The target was the plasmid maintenance system killer protein.

Target sequence: MVVTFGEAYLRDLYEKGKTDAKKHRYQPDVIRRYQKCIDFLLDAKKVEELLLINSLNYEMLKGDKAGISSVRVNNKYRVEFTVRDSIEEPIVTVCNIIELSNHYK

Starting nanobody, numbered sequentially along its chain: QVQLVESGGGMVQPGGSLRLSCAASGFTISRFLMSWVRRAPGKGPEWVSTIYGRGSSTSYADSVKGRFTISRDNAKNTLYLQMNSLKPEDTALYYCTAIPATLFYDDDDFIGYWGQGTQVTVSS

Structure prediction before any mutation:
Amino acid sequence: MVVTFGEAYLRDLYEKGKTDAKKHRYQPDVIRRYQKCIDFLLDAKKVEELLLINSLNYEMLKGDKAGISSVRVNNKYRVEFTVRDSIEEPIVTVCNIIELSNHYK
Amino acid sequence: QVQLVESGGGMVQPGGSLRLSCAASGFTISRFLMSWVRRAPGKGPEWVSTIYGRGSSTSYADSVKGRFTISRDNAKNTLYLQMNSLKPEDTALYYCTAIPATLFYDDDDFIGYWGQGTQVTVSS
């Protein structure tokens, strides 16, 4: 799938393994697992394939977060993203990364 | 400047084979989601096959599964489509397309690149 980053720190963590933003401090293990989550999204054809990867614990969120998808980074963190198809041909699935979230707890 | 140039089209009998090439310049294809799309006379675009950027994952339209194989050569920056067991219904203009696998977030109006197409004609 194609990945877009909703904020600069999300891209910097993926591409550089670090960010200058103090409010986005993460342990090196979290950053490494975040990068692996993004790689799984890039390699998948569609979101349903993420269900085949048990460690991701892919789910669609409900209630006030309806329409947001989630994959597990570790016990504390998840990657939250939205899913859509592109407008023009070829139609591709796009995952927009919106947050590296500490909501699992 | 980004450019995609398709080649390898031509006329072939039913049951024949062709290999299409798409030479890319101005970007590295391994960072892109690469696809083949075809347009038959009087019809809209039909997706044929996609190769995904990182893991060499591939997908195919049902109409071509088992007959067509998408591949790439990163050293030559070239995408391929091996077409076997060709049928008259495979007659079309075949386009190579490229979409960046990762993007800076903007709106969802990202621009894909298209080649000019190469004609494949399957007739007796």

All structures and effects on binding were predicted from computer models of the interface, and none was measured.

## Mutant 1: Y52M

Carrying Y52M, the nanobody was predicted to be a weaker binder than the starting design. Tyr52, in CDR2, had rested against the target's Lys45, and with methionine there the complex could not be placed reliably. A flat ring may support the long lysine side chain better than a flexible thioether does.

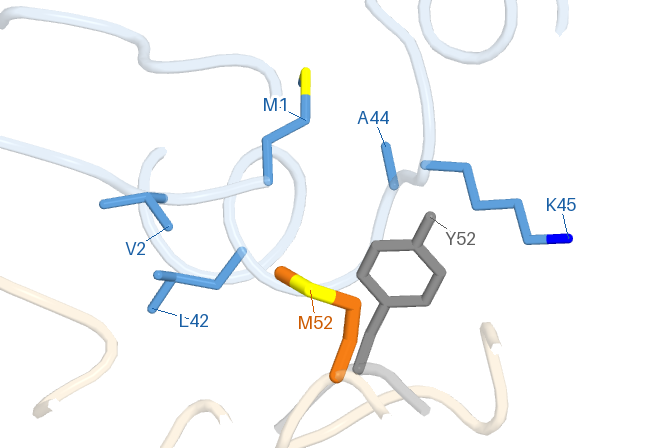
Y52M, with the old side chain in gray, the new one in orange, and target residues including Leu42, Ala44 and Lys45 in blue. Each close-up shows one of several predicted models, with close polar atoms joined by dashes; the description keeps to bonds found in a majority of the models.

## Mutant 2: S35G+Y52V+A101G

Benchmarked against the starting design, the S35G+Y52V+A101G mutant ranked lower for predicted binding. Ser35 in CDR1 had touched target Pro90, Tyr52 had met target Lys45, and Ala101 in CDR3 had hydrogen-bonded to target Val3, backbone to backbone. No dependable binding geometry emerged. The glycines may have loosened the chain, and valine removed the ring, but no single edit could be blamed.

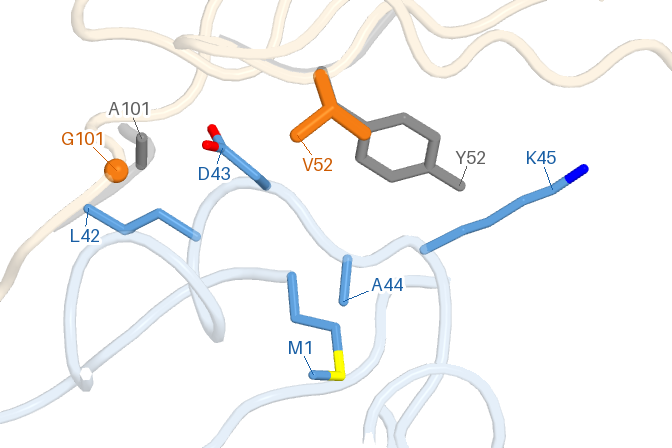
Y52V and A101G near target Met1, Leu42, Asp43 and Lys45.

## Mutant 3: T102A

Adding T102A was expected to make binding little different. Thr102 in CDR3 had lain against target Phe5 and Leu42, whereas alanine only grazed these and Val3. Binder Phe110 also lost touch with target Ser86 and Val92. This packing apparently contributed little, and the starting design was retained.

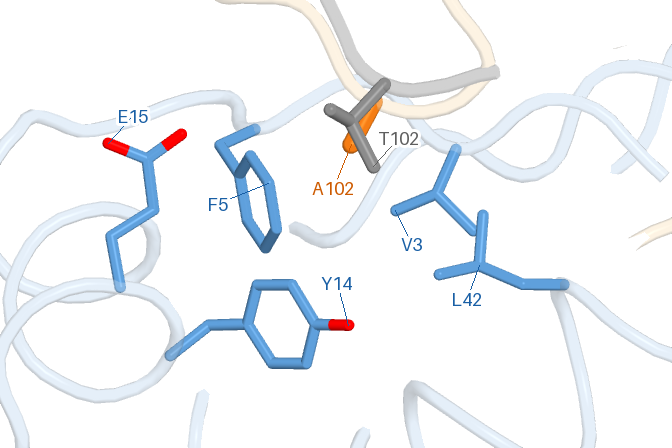
T102A beside target Val3, Phe5 and Leu42.

## Mutant 4: F104L

In the model, F104L appeared to leave the nanobody far better at binding the target. Phe104 in CDR3 had contacted only target Arg11, while leucine reached Phe5 and Ala8 as well. The smaller, branched side chain probably fitted between the target's strand and helix better than a rigid ring. Although binder Phe110 again parted from target Ser86 and Val92, this became the best design so far, and F104L was carried forward.

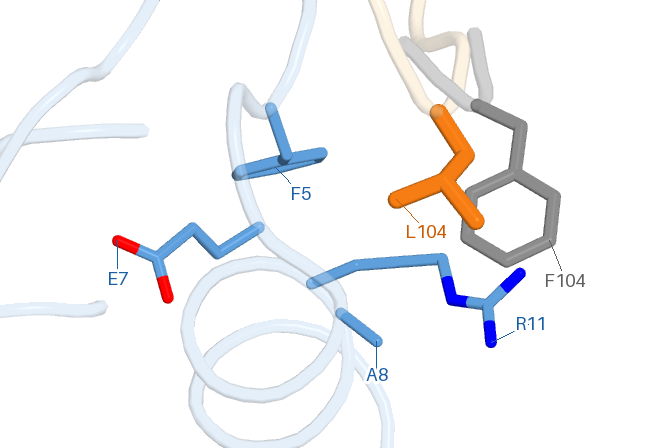
F104L beside target Phe5, Glu7, Ala8 and Arg11.

## Mutant 5: Y52M

In this new background, Y52M sharply reduced predicted binding. Methionine still met target Lys45, as tyrosine had, and binder Thr102 gained a contact with target Tyr14. The contacts therefore did not explain the loss, though the result suggested that merely reaching the lysine was not enough.

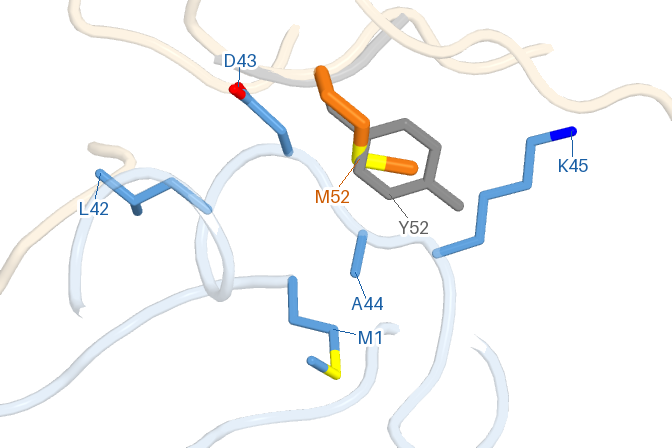
Y52M near target Leu42, Asp43, Ala44 and Lys45.

## Mutant 6: Y52N

With Y52N, computed binding worsened greatly relative to the best design so far. A short polar amide replaced the ring that had lain against target Lys45, and the model found no trustworthy arrangement of the complex. Taken with the methionine results, this pointed to a need for tyrosine's broad aromatic surface.

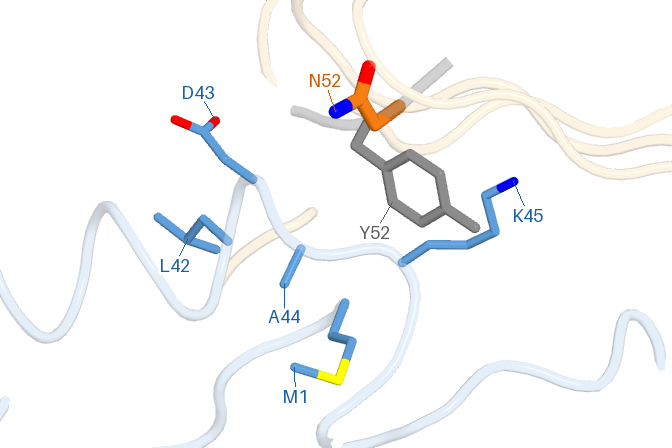
Y52N near target Met1, Asp43 and Lys45.

## Mutant 7: L103T

Carrying L103T, the nanobody was predicted to bind about as well as the best design so far. Threonine kept this CDR3 position's backbone hydrogen bonds with target Val3 and Phe5 but lacked leucine's contact with target Thr4. Elsewhere, binder Leu33 reached target Val2, and binder Thr102 reached target Tyr14. The position seemed to work mainly through strand-like backbone pairing, which threonine suits. The edit was not kept.

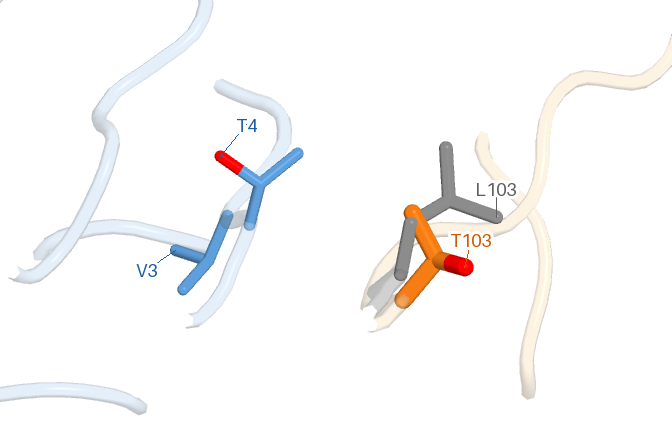
L103T alongside target Val3 and Thr4.

## Mutant 8: A101Q

Set against the best design so far, the A101Q mutant ranked lower for modelled binding. Glutamine preserved alanine's backbone bond to target Val3, added hydrogen bonds to the backbone of target Met1 and Leu42, and leaned on that leucine. Binder Phe110, however, lost target Val94. The new bonds may not have repaid the cost of fitting in a larger polar group and stripping away its water.

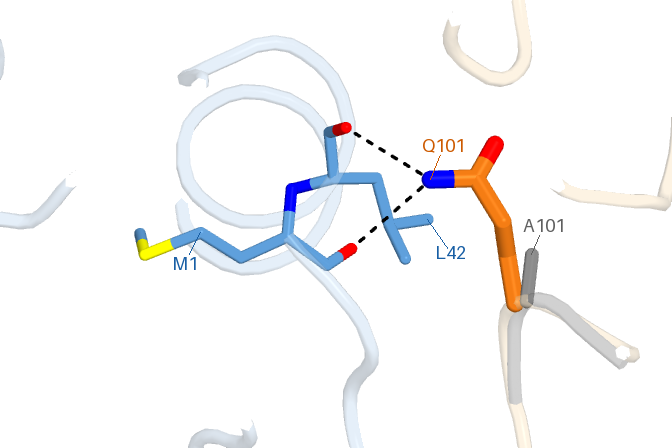
A101Q beside target Met1 and Leu42.

## Mutant 9: D106E

Adding D106E was expected to make binding weaker. In the best design so far, Asp106 in CDR3 formed a salt bridge with target Arg84 and touched target Asn96. Glutamate held no lasting contact, and binder Pro45, Thr97 and Ile99 lost target Glu89, Pro90 and Val92, respectively, although binder Thr102 gained target Tyr14. Since the charge was unchanged, the extra methylene probably spoiled the geometry.

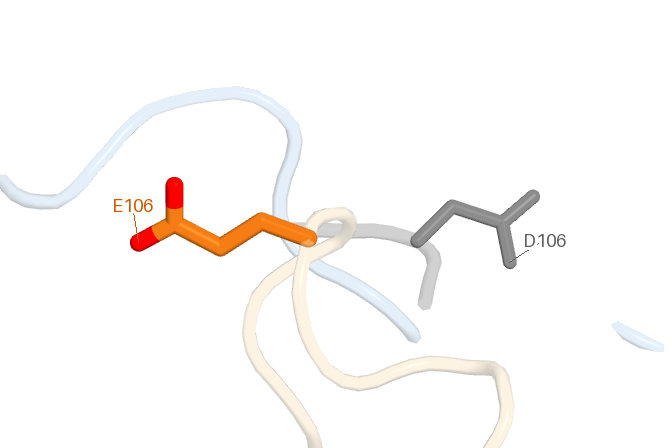
D106E, with the old binder laid onto the new pose and no target residue close enough to be drawn.

## Mutant 10: D109L

In the model, D109L appeared to leave the nanobody worse at binding. Neither aspartate nor leucine at this CDR3 position engaged the target consistently. Binder Leu104 lost target Phe5, while binder Phe110 regained target Ser86. With no direct contact to explain the result, a shift in the loop was one possibility.

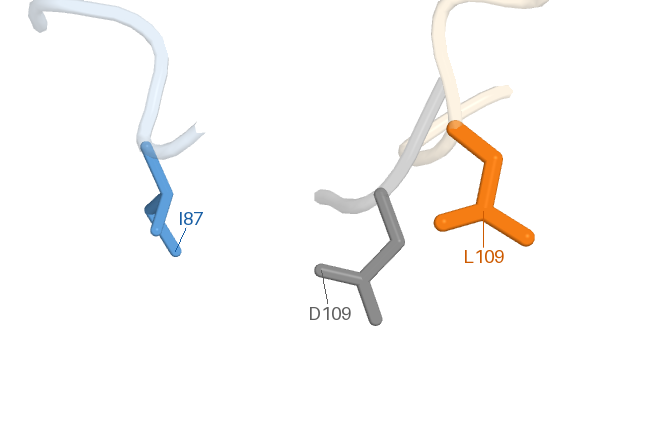
D109L near target Ile87.

## Mutant 11: D106S

In this binder, D106S reduced predicted binding. Serine kept neither the salt bridge to target Arg84 nor the contact with target Asn96, and a new contact between binder Leu33 and target Val2 did not compensate. In this background, position 106 seemed to need both aspartate's charge and its length.

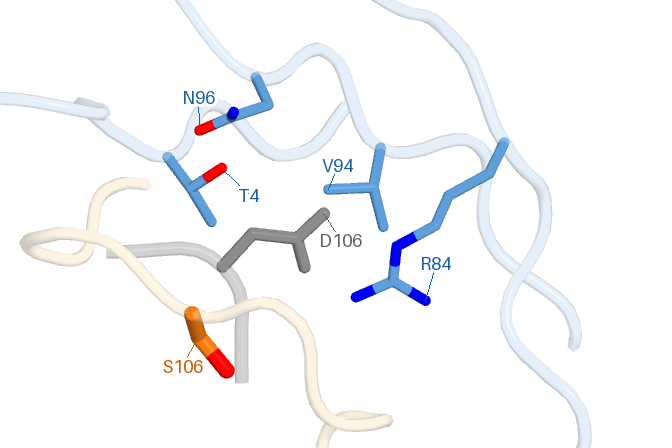
D106S near target Thr4, Arg84, Val94 and Asn96.

## Mutant 12: F110P

With F110P, computed binding improved. Proline sat against target Val94, as phenylalanine had, so the visible gain lay next door in CDR3. Binder Asp109 now formed a salt bridge with target Arg84, touched target Ser86 and hydrogen-bonded to the backbone of target Ile87. Proline's constrained backbone may have turned its neighbor toward the target. F110P joined F104L in the best design so far.

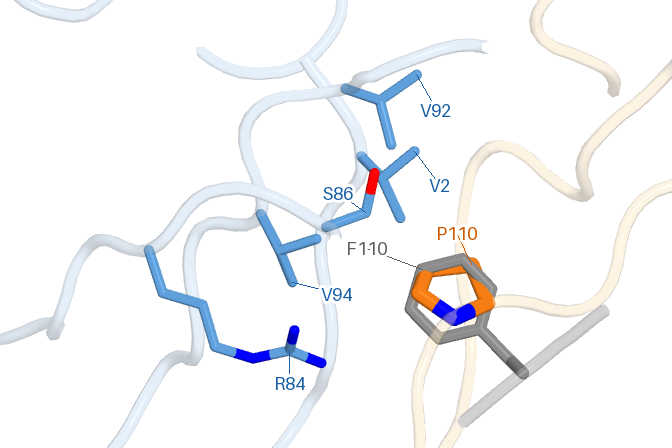
F110P near target Arg84, Ser86, Val92 and Val94.

## Mutant 13: D109F

Carrying D109F, the nanobody was predicted to be a weaker binder than the best design so far. Phenylalanine spread across target Arg84, Asp85, Ser86 and Val94 but gave up aspartate's salt bridge and hydrogen bond. Binder Val37, Pro45 and Ser59 also separated from target Pro90, Glu89 and Lys45, respectively. Broader packing seemed a poor exchange for charge pairing at this polar patch.

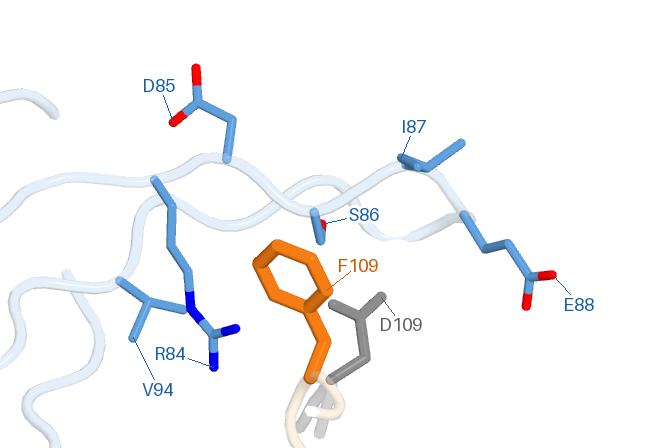
D109F beside target Arg84, Asp85, Ser86, Ile87 and Val94.

## Mutant 14: Y105D

Compared with the best design so far, the Y105D mutant ranked lower for predicted binding. The backbone hydrogen bond from this CDR3 position to target Phe5 survived, and only the contact between binder Val37 and target Pro90 disappeared. The local contacts offered no clear cause, although a charged group may have been less welcome here than a ring.

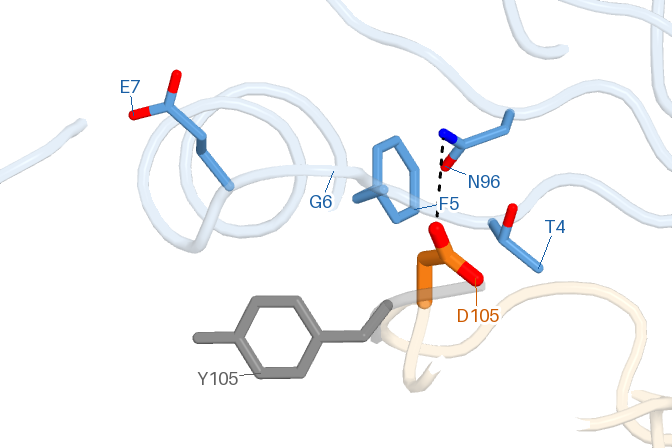
Y105D near target Phe5, Gly6, Glu7 and Asn96.

## Mutant 15: Y105T

Adding Y105T was expected to make binding much weaker. Threonine merely brushed target Thr4 and Phe5 and lost tyrosine's backbone bond to the latter, while binder Val37 again left target Pro90. Both substitutions suggested that the large aromatic side chain helped to seat this stretch of the loop, even when its direct contact ran through the backbone.

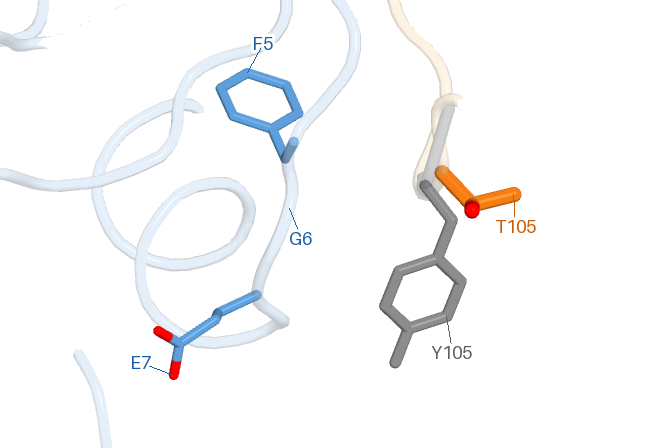
Y105T near target Phe5, Gly6 and Glu7.

## Mutant 16: R54P+S57T+D106T

In the model, R54P+S57T+D106T appeared to leave the nanobody better at binding, and all three edits were kept. In CDR2, Arg54 had formed salt bridges with target Asp39 and Asp43, whereas proline nestled against these residues and Leu42. Position 54 lost its backbone hydrogen bond to target Asp43, but binder Gly55 gained one. Thr57 retained serine's bond to that aspartate's backbone and added contact with target Lys45.

Neither Asp106 nor Thr106 held the target steadily. With binder Asp109 now paired to target Arg84, Asp106 had probably become dispensable. A closer fit of CDR2 was a plausible source of the gain, but no edit was tested alone.

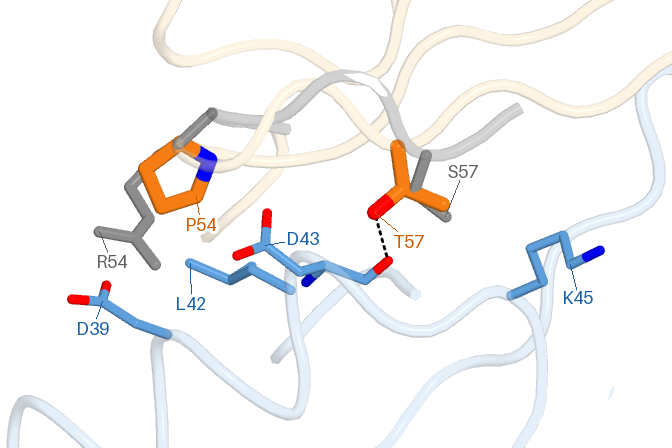
R54P and S57T beside target Asp39, Leu42, Asp43 and Lys45.

## The resulting design

The best design overall carried R54P+S57T+F104L+D106T+F110P. It was predicted to bind far better than the starting nanobody, and its interface was modelled with confidence.

Final sequence: QVQLVESGGGMVQPGGSLRLSCAASGFTISRFLMSWVRRAPGKGPEWVSTIYGPGSTTSYADSVKGRFTISRDNAKNTLYLQMNSLKPEDTALYYCTAIPATLLYTDDDPIGYWGQGTQVTVSS

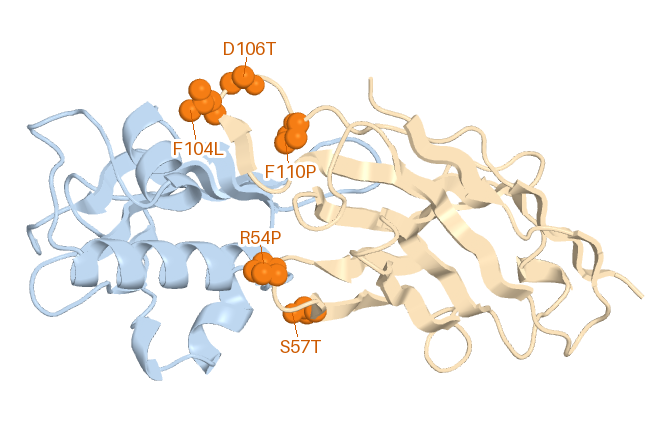
The whole final complex, with the target in pale blue, the binder in pale orange, and side chains that differ from the start as orange spheres.

## What the target asked of a binder

The predictions favored a CDR3 whose backbone, at positions 101, 103 and 105, paired with target Val3 and Phe5. Along this stretch they preferred a small alanine at 101, tyrosine at 105 and, above all, leucine over phenylalanine at 104, against target Arg11. Positions 102 and 103 were more forgiving, tolerating alanine and threonine, respectively.

They also favored a well-placed aspartate facing target Arg84, supplied by binder position 106 or, once Pro110 lay on target Val94, by position 109. In CDR2, Tyr52 was preferred beside target Lys45, while Pro54 and Thr57, around target Asp43, were supported only as a set with Thr106.

The changes to avoid, by these predictions, were replacing binder Tyr52 or Tyr105 with non-aromatic residues, enlarging Ala101 to glutamine, placing a bulky hydrophobic group at 109, and altering whichever aspartate was paired with target Arg84.